# Mutating a nanobody against an HTH cro/C1-type domain-containing protein

Our target was an HTH cro/C1-type domain-containing protein from Bacillaceae.

Target sequence: MHALDYFFSLWKLKNKDVAEYLGIPAPQINDWKKGRRPIPKHHLEKLCELFNIPKEKSYLLQKESLTKIDRLEIEIILYKAKLKNFVEGDDEQINKAIRMNFEAYIAACERNIEALKVLKQLEDELFGCSHVPQLFYKNLEKVKCLIEEIKNGM

Starting nanobody, numbered sequentially along the chain: QVQLQESGGGLVQAGGSLRLSCAASGSIDDALLTGWYRQAPGKQRELVAAILNNGEILYANSVKGRFTISRDNAANTVYLQMNSLKPEDTAVYYCNVLAEGPGGRLKRYWGQGTQVTVSS

Computed backbone of the complex, before any changes:
Amino acid sequence: MHALDYFFSLWKLKNKDVAEYLGIPAPQINDWKKGRRPIPKHHLEKLCELFNIPKEKSYLLQKESLTKIDRLEIEIILYKAKLKNFVEGDDEQINKAIRMNFEAYIAACERNIEALKVLKQLEDELFGCSHVPQLFYKNLEKVKCLIEEIKNGM
Amino acid sequence: QVQLQESGGGLVQAGGSLRLSCAASGSIDDALLTGWYRQAPGKQRELVAAILNNGEILYANSVKGRFTISRDNAANTVYLQMNSLKPEDTAVYYCNVLAEGPGGRLKRYWGQGTQVTVSS
């Protein structure tokens, strides 16, 4: 699934909506989604405006497949856009609760990203020694012990 | 689009109870907020109770301990159980949903309202 499919799904937009925004024929968006050619820089900039994507994360729009981390980053972008575009109503208690709700979701995504990065490092360290059986099994036992410690603290 | 229909209002004596229901014409599972507001004659519409999508529940101070909001996602229905009713609870009660529309925009939907009258 191309990143564009995920962005469109989360923002509840169809190809035609985005094609109209960009001023292009809708079939051109399918070429991007199928990876036939990259999104041109000029359209990439307009898409970043549409989705509230920071410049340093524009590469997400070009990805032909998404990792769990990528999906969480896109969800963070969505919730930051919701905060930016949130129009406060008359009830301050409700306004505060909504903002805290969005901020808590962002924080949870950030915690999950941190955890996924640590798990990737562990995976790399463990399998990086898979051709040295004694070291591999020594490290695997450490991981098993850690899992048991976590279970006991639940 | 979400359409909301309230029911369960009526006339009740002080100290009595009523249960309001709000049926939604679509899924409210991912609504940011579902809740109840009320408006007495000559007064501004005010929050009574709300459920946010994270499970947080908010009550107006004037109804805490007497009213309970709940939601049945399978039935697309939100409820307001009103106990120990007082004459000052007399108002038109409105169901409200704050939901996400296209482009990440938030849209607020209101029901037509149901009259609750509490006699002394």

All the structures and binding outcomes here were predicted by computation, and none was measured.

## L52H + L106F

We began with two of the binder's leucines. L52, in CDR2, rested against the target's A97, and L106, in CDR3, against its F86.

The mutant came out behind in the prediction, so the starting design remained our reference. It could not be placed on the target with confidence, which left no contacts to explain the loss. Either ring may have fitted poorly where a leucine had been.

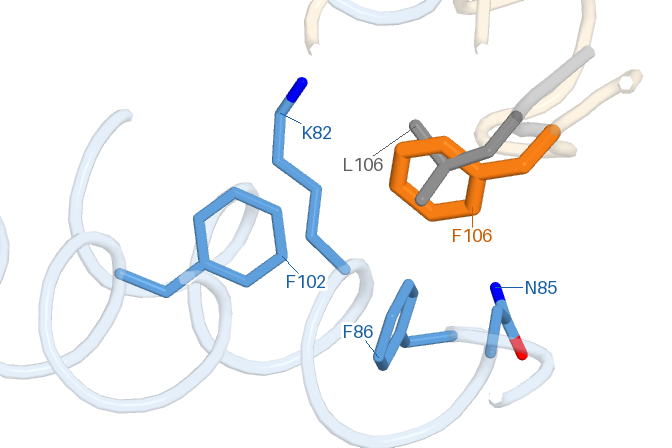
L106F is shown near the target's K82, N85, F86 and F102, with the old side chain gray, the new one orange and target residues blue. The close-ups each come from a single predicted structure, whose polar contacts are dashed; only those that persist from model to model count as bonds in the text.

## G101R

Next came a long, positive side chain in CDR3, where G101 only grazed the target's W11 and K12.

The prediction hardly moved, and the reference stayed. The arginine found no lasting partner, and its neighbour E100 lost a backbone hydrogen bond to the target's K12.

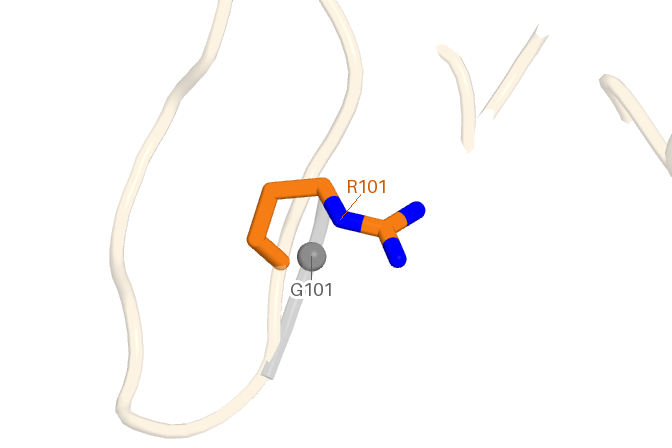
G101R is shown with no target residue near enough to draw.

## L33K + G104P

Here two loops changed together. L33, in CDR1, lay against the target's I94, while G104, in CDR3, just brushed its W11.

The modelled interface improved, and this mutant became the reference. K33 kept the contact with I94 and added a salt bridge to the target's D90, as lysine can with its hydrocarbon stem and charged tip. P104 settled against the target's W11, A81 and N85.

The binder also shifted, gaining hydrogen bonds from its Y37 and E100 to the target's D90 and Y79, respectively, while giving up some packing on A97, I98 and N101. Both the charge pairing and the added nonpolar surface plausibly helped, but we could not separate them.

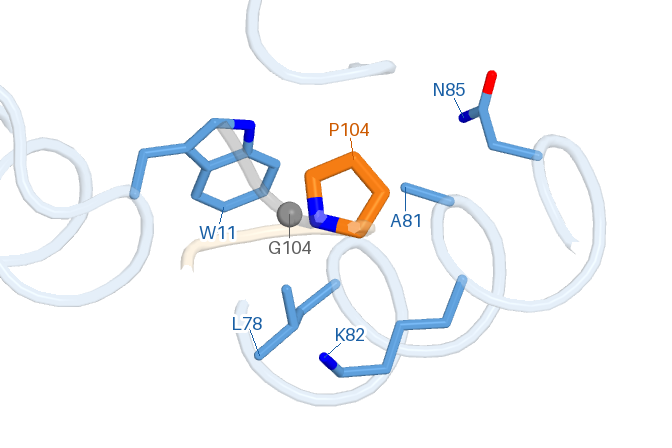
G104P is shown among the target's W11, L78, A81, K82 and N85.

## L58F + P104L

The new proline, which touched the target's W11, A81 and N85, now became leucine. In CDR2, phenylalanine replaced L58, which sat on the target's Q93 and I94.

This pair was predicted to stabilize the complex, and both mutations were carried forward. F58 kept its predecessor's partners and reached A97 on the same helix. L104 lay against the target's W11, L78 and A81.

The binder moved again. Its D30 paired with the target's K12, its L52 met I98, and its N54 took over from N53 in bonding to N101, while the contacts with the target's Y79 were lost. Larger hydrophobic side chains probably covered the two helical patches better, though neither mutation was tested alone.

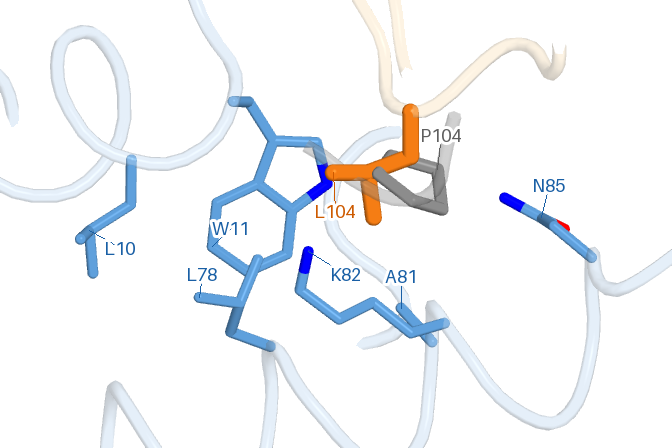
P104L is shown beside the target's L10, W11, L78, A81, K82 and N85.

## L32G + L106V

Now consider two binder leucines that shared the target's F86. L32, in CDR1, also touched the target's F102, and L106, in CDR3, its V87.

With these mutations the modelled interface deteriorated, so both leucines stayed. G32 made no consistent contact, and V106 only skimmed the target's N85. The likely cost was lost hydrophobic cover around F86, although the share of each mutation was unknown.

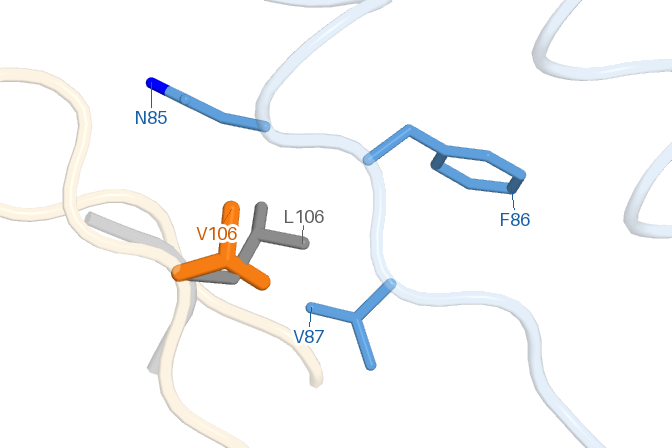
L106V is shown with the target's N85, F86 and V87.

## N53E + N54S

Of these adjacent CDR2 asparagines, N53 had no regular partner, while N54 formed a hydrogen bond to the target's N101.

The mutant was level with the reference by the score and was not kept. E53 remained unengaged, and the small hydroxyl-bearing S54 preserved the bond. Elsewhere, the binder's E56 lost its own bond to N101 and its L52 gained contact with the target's A97, perhaps an even trade.

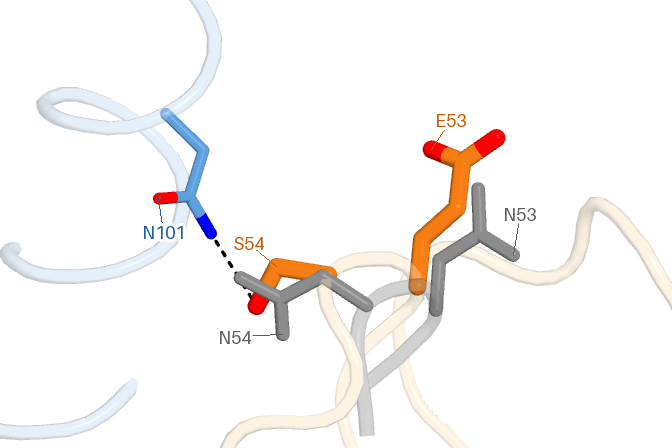
N54S and N53E are shown near the target's N101.

## E100F

In CDR3, E100 leaned on the target's K82 and formed a salt bridge with it, while its backbone bonded to the target's K12. This mutation exchanged its charge for an aromatic ring.

The mutant came out ahead in the prediction and became the reference. F100 kept the backbone bond and nestled among the target's K82, N85, F86 and F102. The binder's L98 also gained contact with F86, and its L104 a backbone hydrogen bond to N85.

Here we could credit a single mutation. Filling a partly aromatic site was apparently worth more than the salt bridge, which makes sense because surface charge pairs must compete with water.

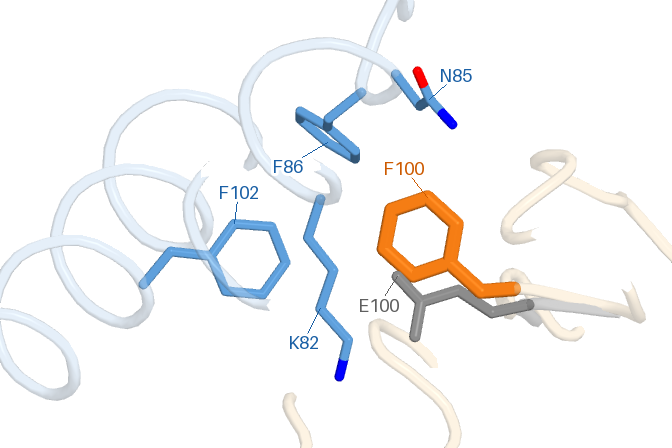
E100F is shown among the target's K82, N85, F86 and F102.

## P102A + G103A

Two alanines then went into CDR3. P102 lightly touched the target's W11, K12 and L13, and G103 shared a backbone-to-backbone hydrogen bond with W11.

The pair was expected neither to help nor to hurt, and the reference stood. Both alanines reproduced the old contacts. A main-chain bond can survive a change of side chain, provided the loop keeps its shape.

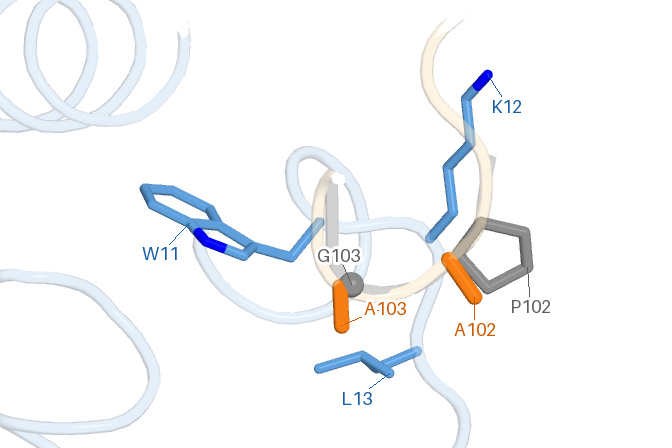
G103A and P102A are shown alongside the target's W11, K12 and L13.

## D29A + R108E

This mutant removed one charge and reversed another. D29, in CDR1, had no persistent contact, whereas R108, in CDR3, formed a salt bridge with the target's E88.

The prediction was essentially unchanged, and neither mutation was retained. Neither new residue engaged the target. The E88 bridge disappeared, as did links from the binder's K33, E56 and L98 to the target's D91, N101 and F86. New packing on the target's A97 and V87 may have compensated.

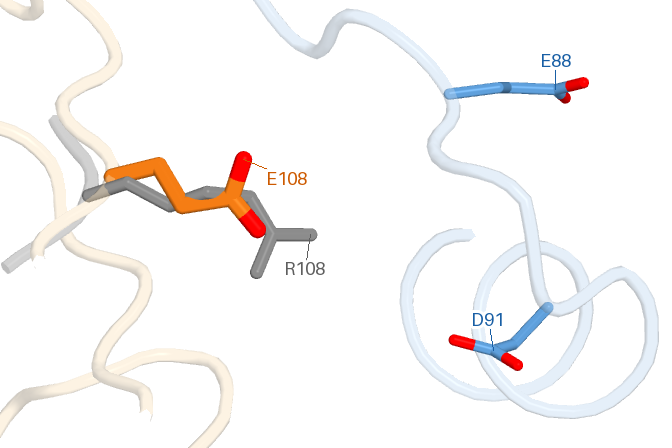
R108E is shown near the target's E88 and D91.

## P102R + R108E

The same reversal at R108, the partner of the target's E88, now came with arginine in place of P102, which skimmed the target's W11, K12 and L13.

By the score it was a tie, so the reference held. R102 lay against L13 and formed a salt bridge with the target's D17. E108 had no partner, and the binder's K33, E56 and L98 lost the same links as before. One bridge may have replaced another, or neither counted for much.

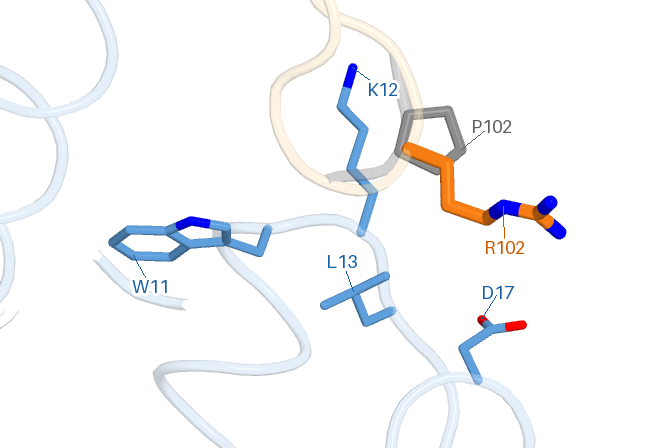
P102R is shown with the target's W11, K12, L13 and D17.

## R108S

What happened when R108, with its bridge to the target's E88, was changed alone to serine?

The modelled interface was about as good as before, and we kept the reference. S108 made no lasting contact, and the binder's L98 and F100 slipped off the target's F86. With no new contact to offset these losses, the bridge appeared to contribute little.

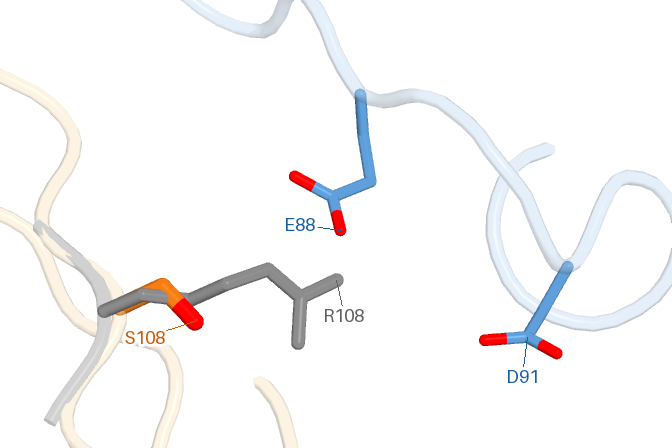
R108S is shown beside the target's E88 and D91.

## L104H + R108G

In CDR3, L104 sat among the target's W11, L78, A81 and K82, with its backbone bonded to N85. It became histidine, while R108, paired with the target's E88, became glycine.

This mutant was far inferior by the score and was dropped. Yet H104 kept most of those contacts, losing A81 but adding a hydrogen bond to K82. G108 had no partner, and the binder's L98 left the target's F86.

Since other replacements of R108 had been tolerated, suspicion fell on the histidine. Burying a polar ring in a hydrophobic patch can cost more than a hydrogen bond repays. Still, glycine might also have loosened the loop.

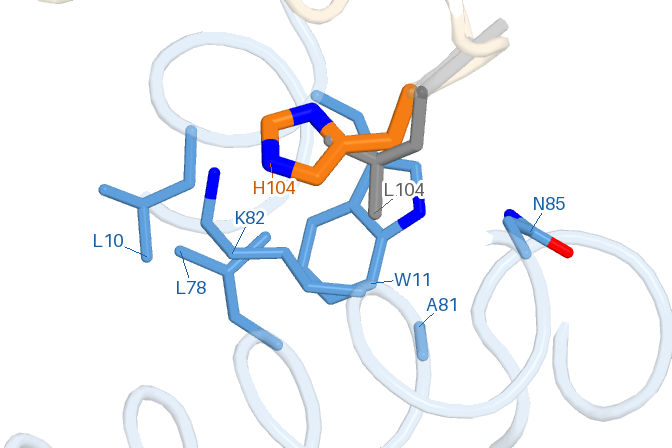
L104H is shown among the target's L10, W11, L78, A81, K82 and N85.

## N54Y + L98M

Tyrosine replaced N54, a CDR2 hydrogen-bond partner of the target's N101. Methionine replaced L98, which met the target's F86 from CDR3.

The mutant came out neither ahead nor behind in the prediction and was set aside. Y54 rested against N101 without the bond, and M98 still touched F86, although the binder's F100 no longer did. Both positions seemed to allow more than one way of meeting the same partner.

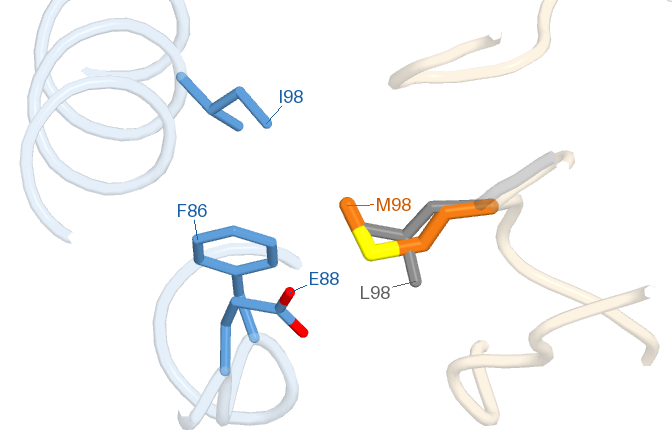
L98M is shown near the target's F86, E88 and I98.

## P102R

This time arginine came alone, replacing the CDR3 proline that lightly touched the target's W11, K12 and L13.

The predicted stability of the complex stayed about the same, and so P102 remained. R102 again reached the target's L13 and bridged to its D17, with no losses elsewhere. The cost of desolvating and ordering a flexible arginine may have cancelled the attraction.

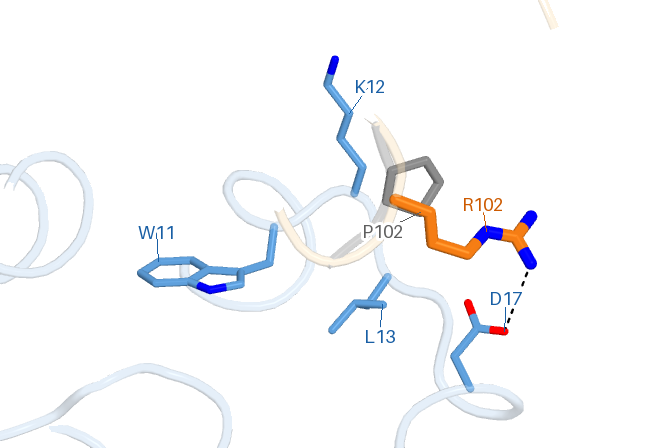
P102R is shown alongside the target's W11, K12, L13 and D17.

## E56Q + A99R

Both mutations made the binder more positive. E56, in CDR2, was hydrogen-bonded to the target's N101, and A99, in CDR3, had no regular contact.

We saw no real change in the prediction, and the reference stayed. Q56 kept the bond, which evidently needed no charge. R99 came near the target's positive K12, but two flexible side chains in water may have escaped much of the repulsion.

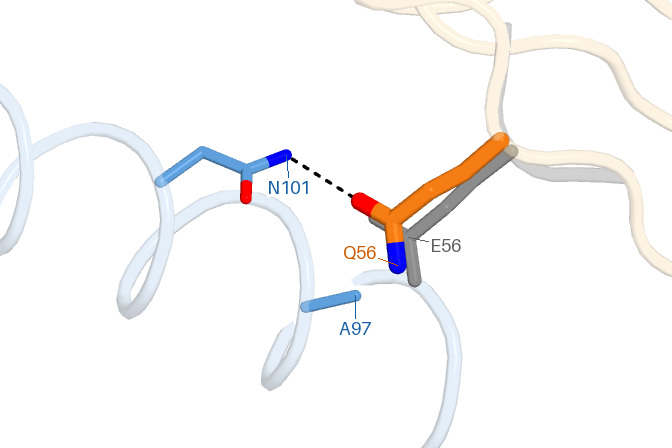
E56Q is shown with the target's A97 and N101.

## G103A

Here a single methyl group was added to G103, the CDR3 residue whose backbone bonded to that of the target's W11.

The mutant matched the reference by the score and was not adopted. A103 made the same bond, supporting the idea that this position worked through its main chain.

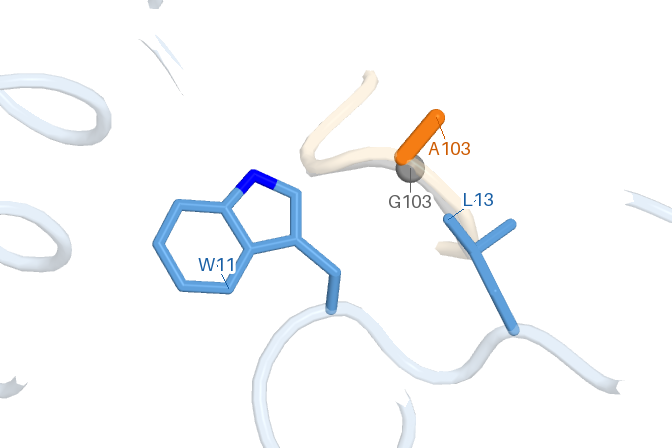
G103A is shown beside the target's W11 and L13.

## G101R

Arginine returned to position 101, now in a CDR3 carrying F100 and L104. The glycine there still only brushed the target's W11 and K12.

Once more the predicted effect was neutral, and glycine stayed. R101 found no stable partner, presumably remaining in solvent. The binder's P102 gained contact with K12, while its F100 and N54 lost their hydrogen bonds to the target's K12 and N101.

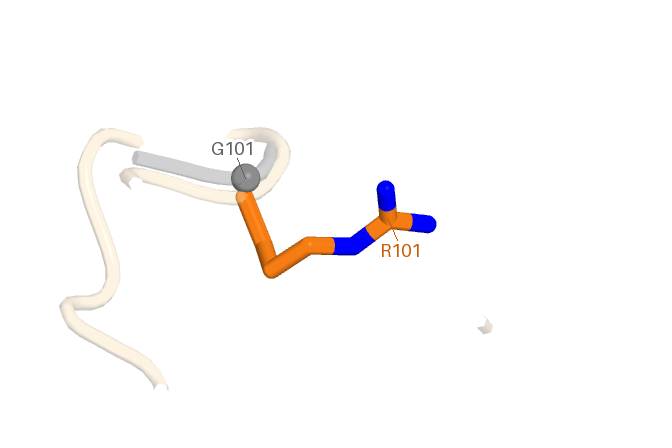
G101R is shown without target residues, as none lay close enough.

## T34L + N54S

T34, in CDR1, had no consistent contact and became leucine. Serine again replaced N54, the CDR2 partner of the target's N101.

The modelled interface neither improved nor deteriorated, leaving the reference in place. L34 stayed out of contact and S54 preserved the hydrogen bond, so the target probably met much the same surface.

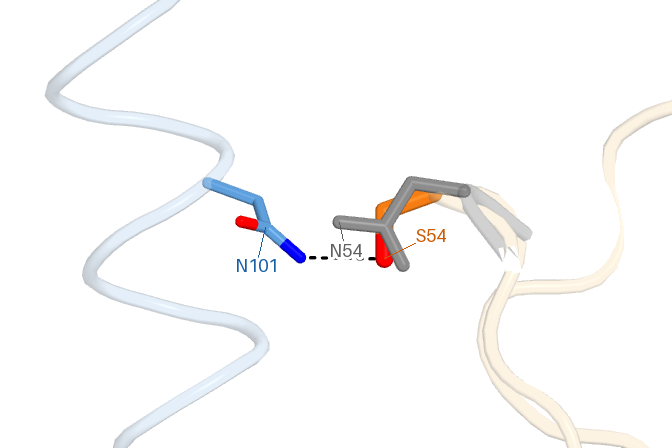
N54S is shown next to the target's N101.

## What the predictions favored

The best design carried L33K + L58F + E100F + G104L, with position 104 reached by way of proline. It came out far ahead of the start in the prediction, and its interface was modelled with confidence.

Final sequence: QVQLQESGGGLVQAGGSLRLSCAASGSIDDALKTGWYRQAPGKQRELVAAILNNGEIFYANSVKGRFTISRDNAANTVYLQMNSLKPEDTAVYYCNVLAFGPGLRLKRYWGQGTQVTVSS

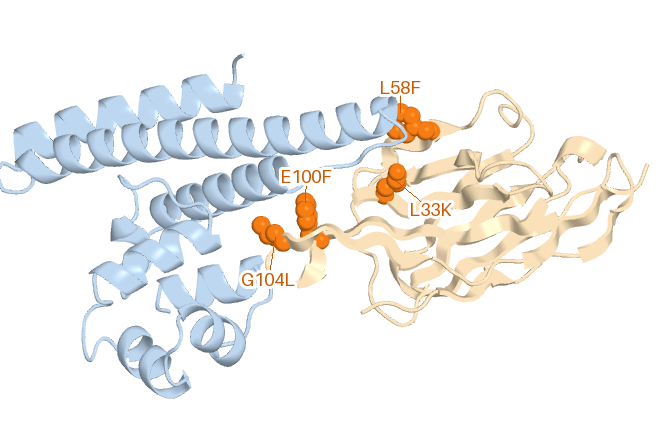
The final complex is shown with the target pale blue, the binder pale orange and the side chains that differ from the start as orange spheres.

So what did this target want? Above all, the predictions favored hydrophobic cover. The clearest case was phenylalanine at binder position 100, against the target's K82, N85, F86 and F102, with the binder's L32, L98 and L106 also gathered around F86. Paired mutations pointed to leucine at 104 for the target's W11, L78 and A81, and to phenylalanine at 58 for its Q93, I94 and A97.

Polar contacts surrounded these patches. The binder's backbone at 100, 103 and 104 bonded to the target's K12, W11 and N85. Its K33 and framework Y37 met an acidic loop of the target, first at D90 and finally at D91, and its D30 paired with the target's K12. Binder positions 54 and 56 faced the target's N101 and accepted substitutes, while salt bridges from 102 or 108 made little predicted difference.

The predictions argued against shrinking the binder's L32 and L106 together, against L52H + L106F, and most strongly against L104H + R108G, probably because it put a polar ring in a hydrophobic site.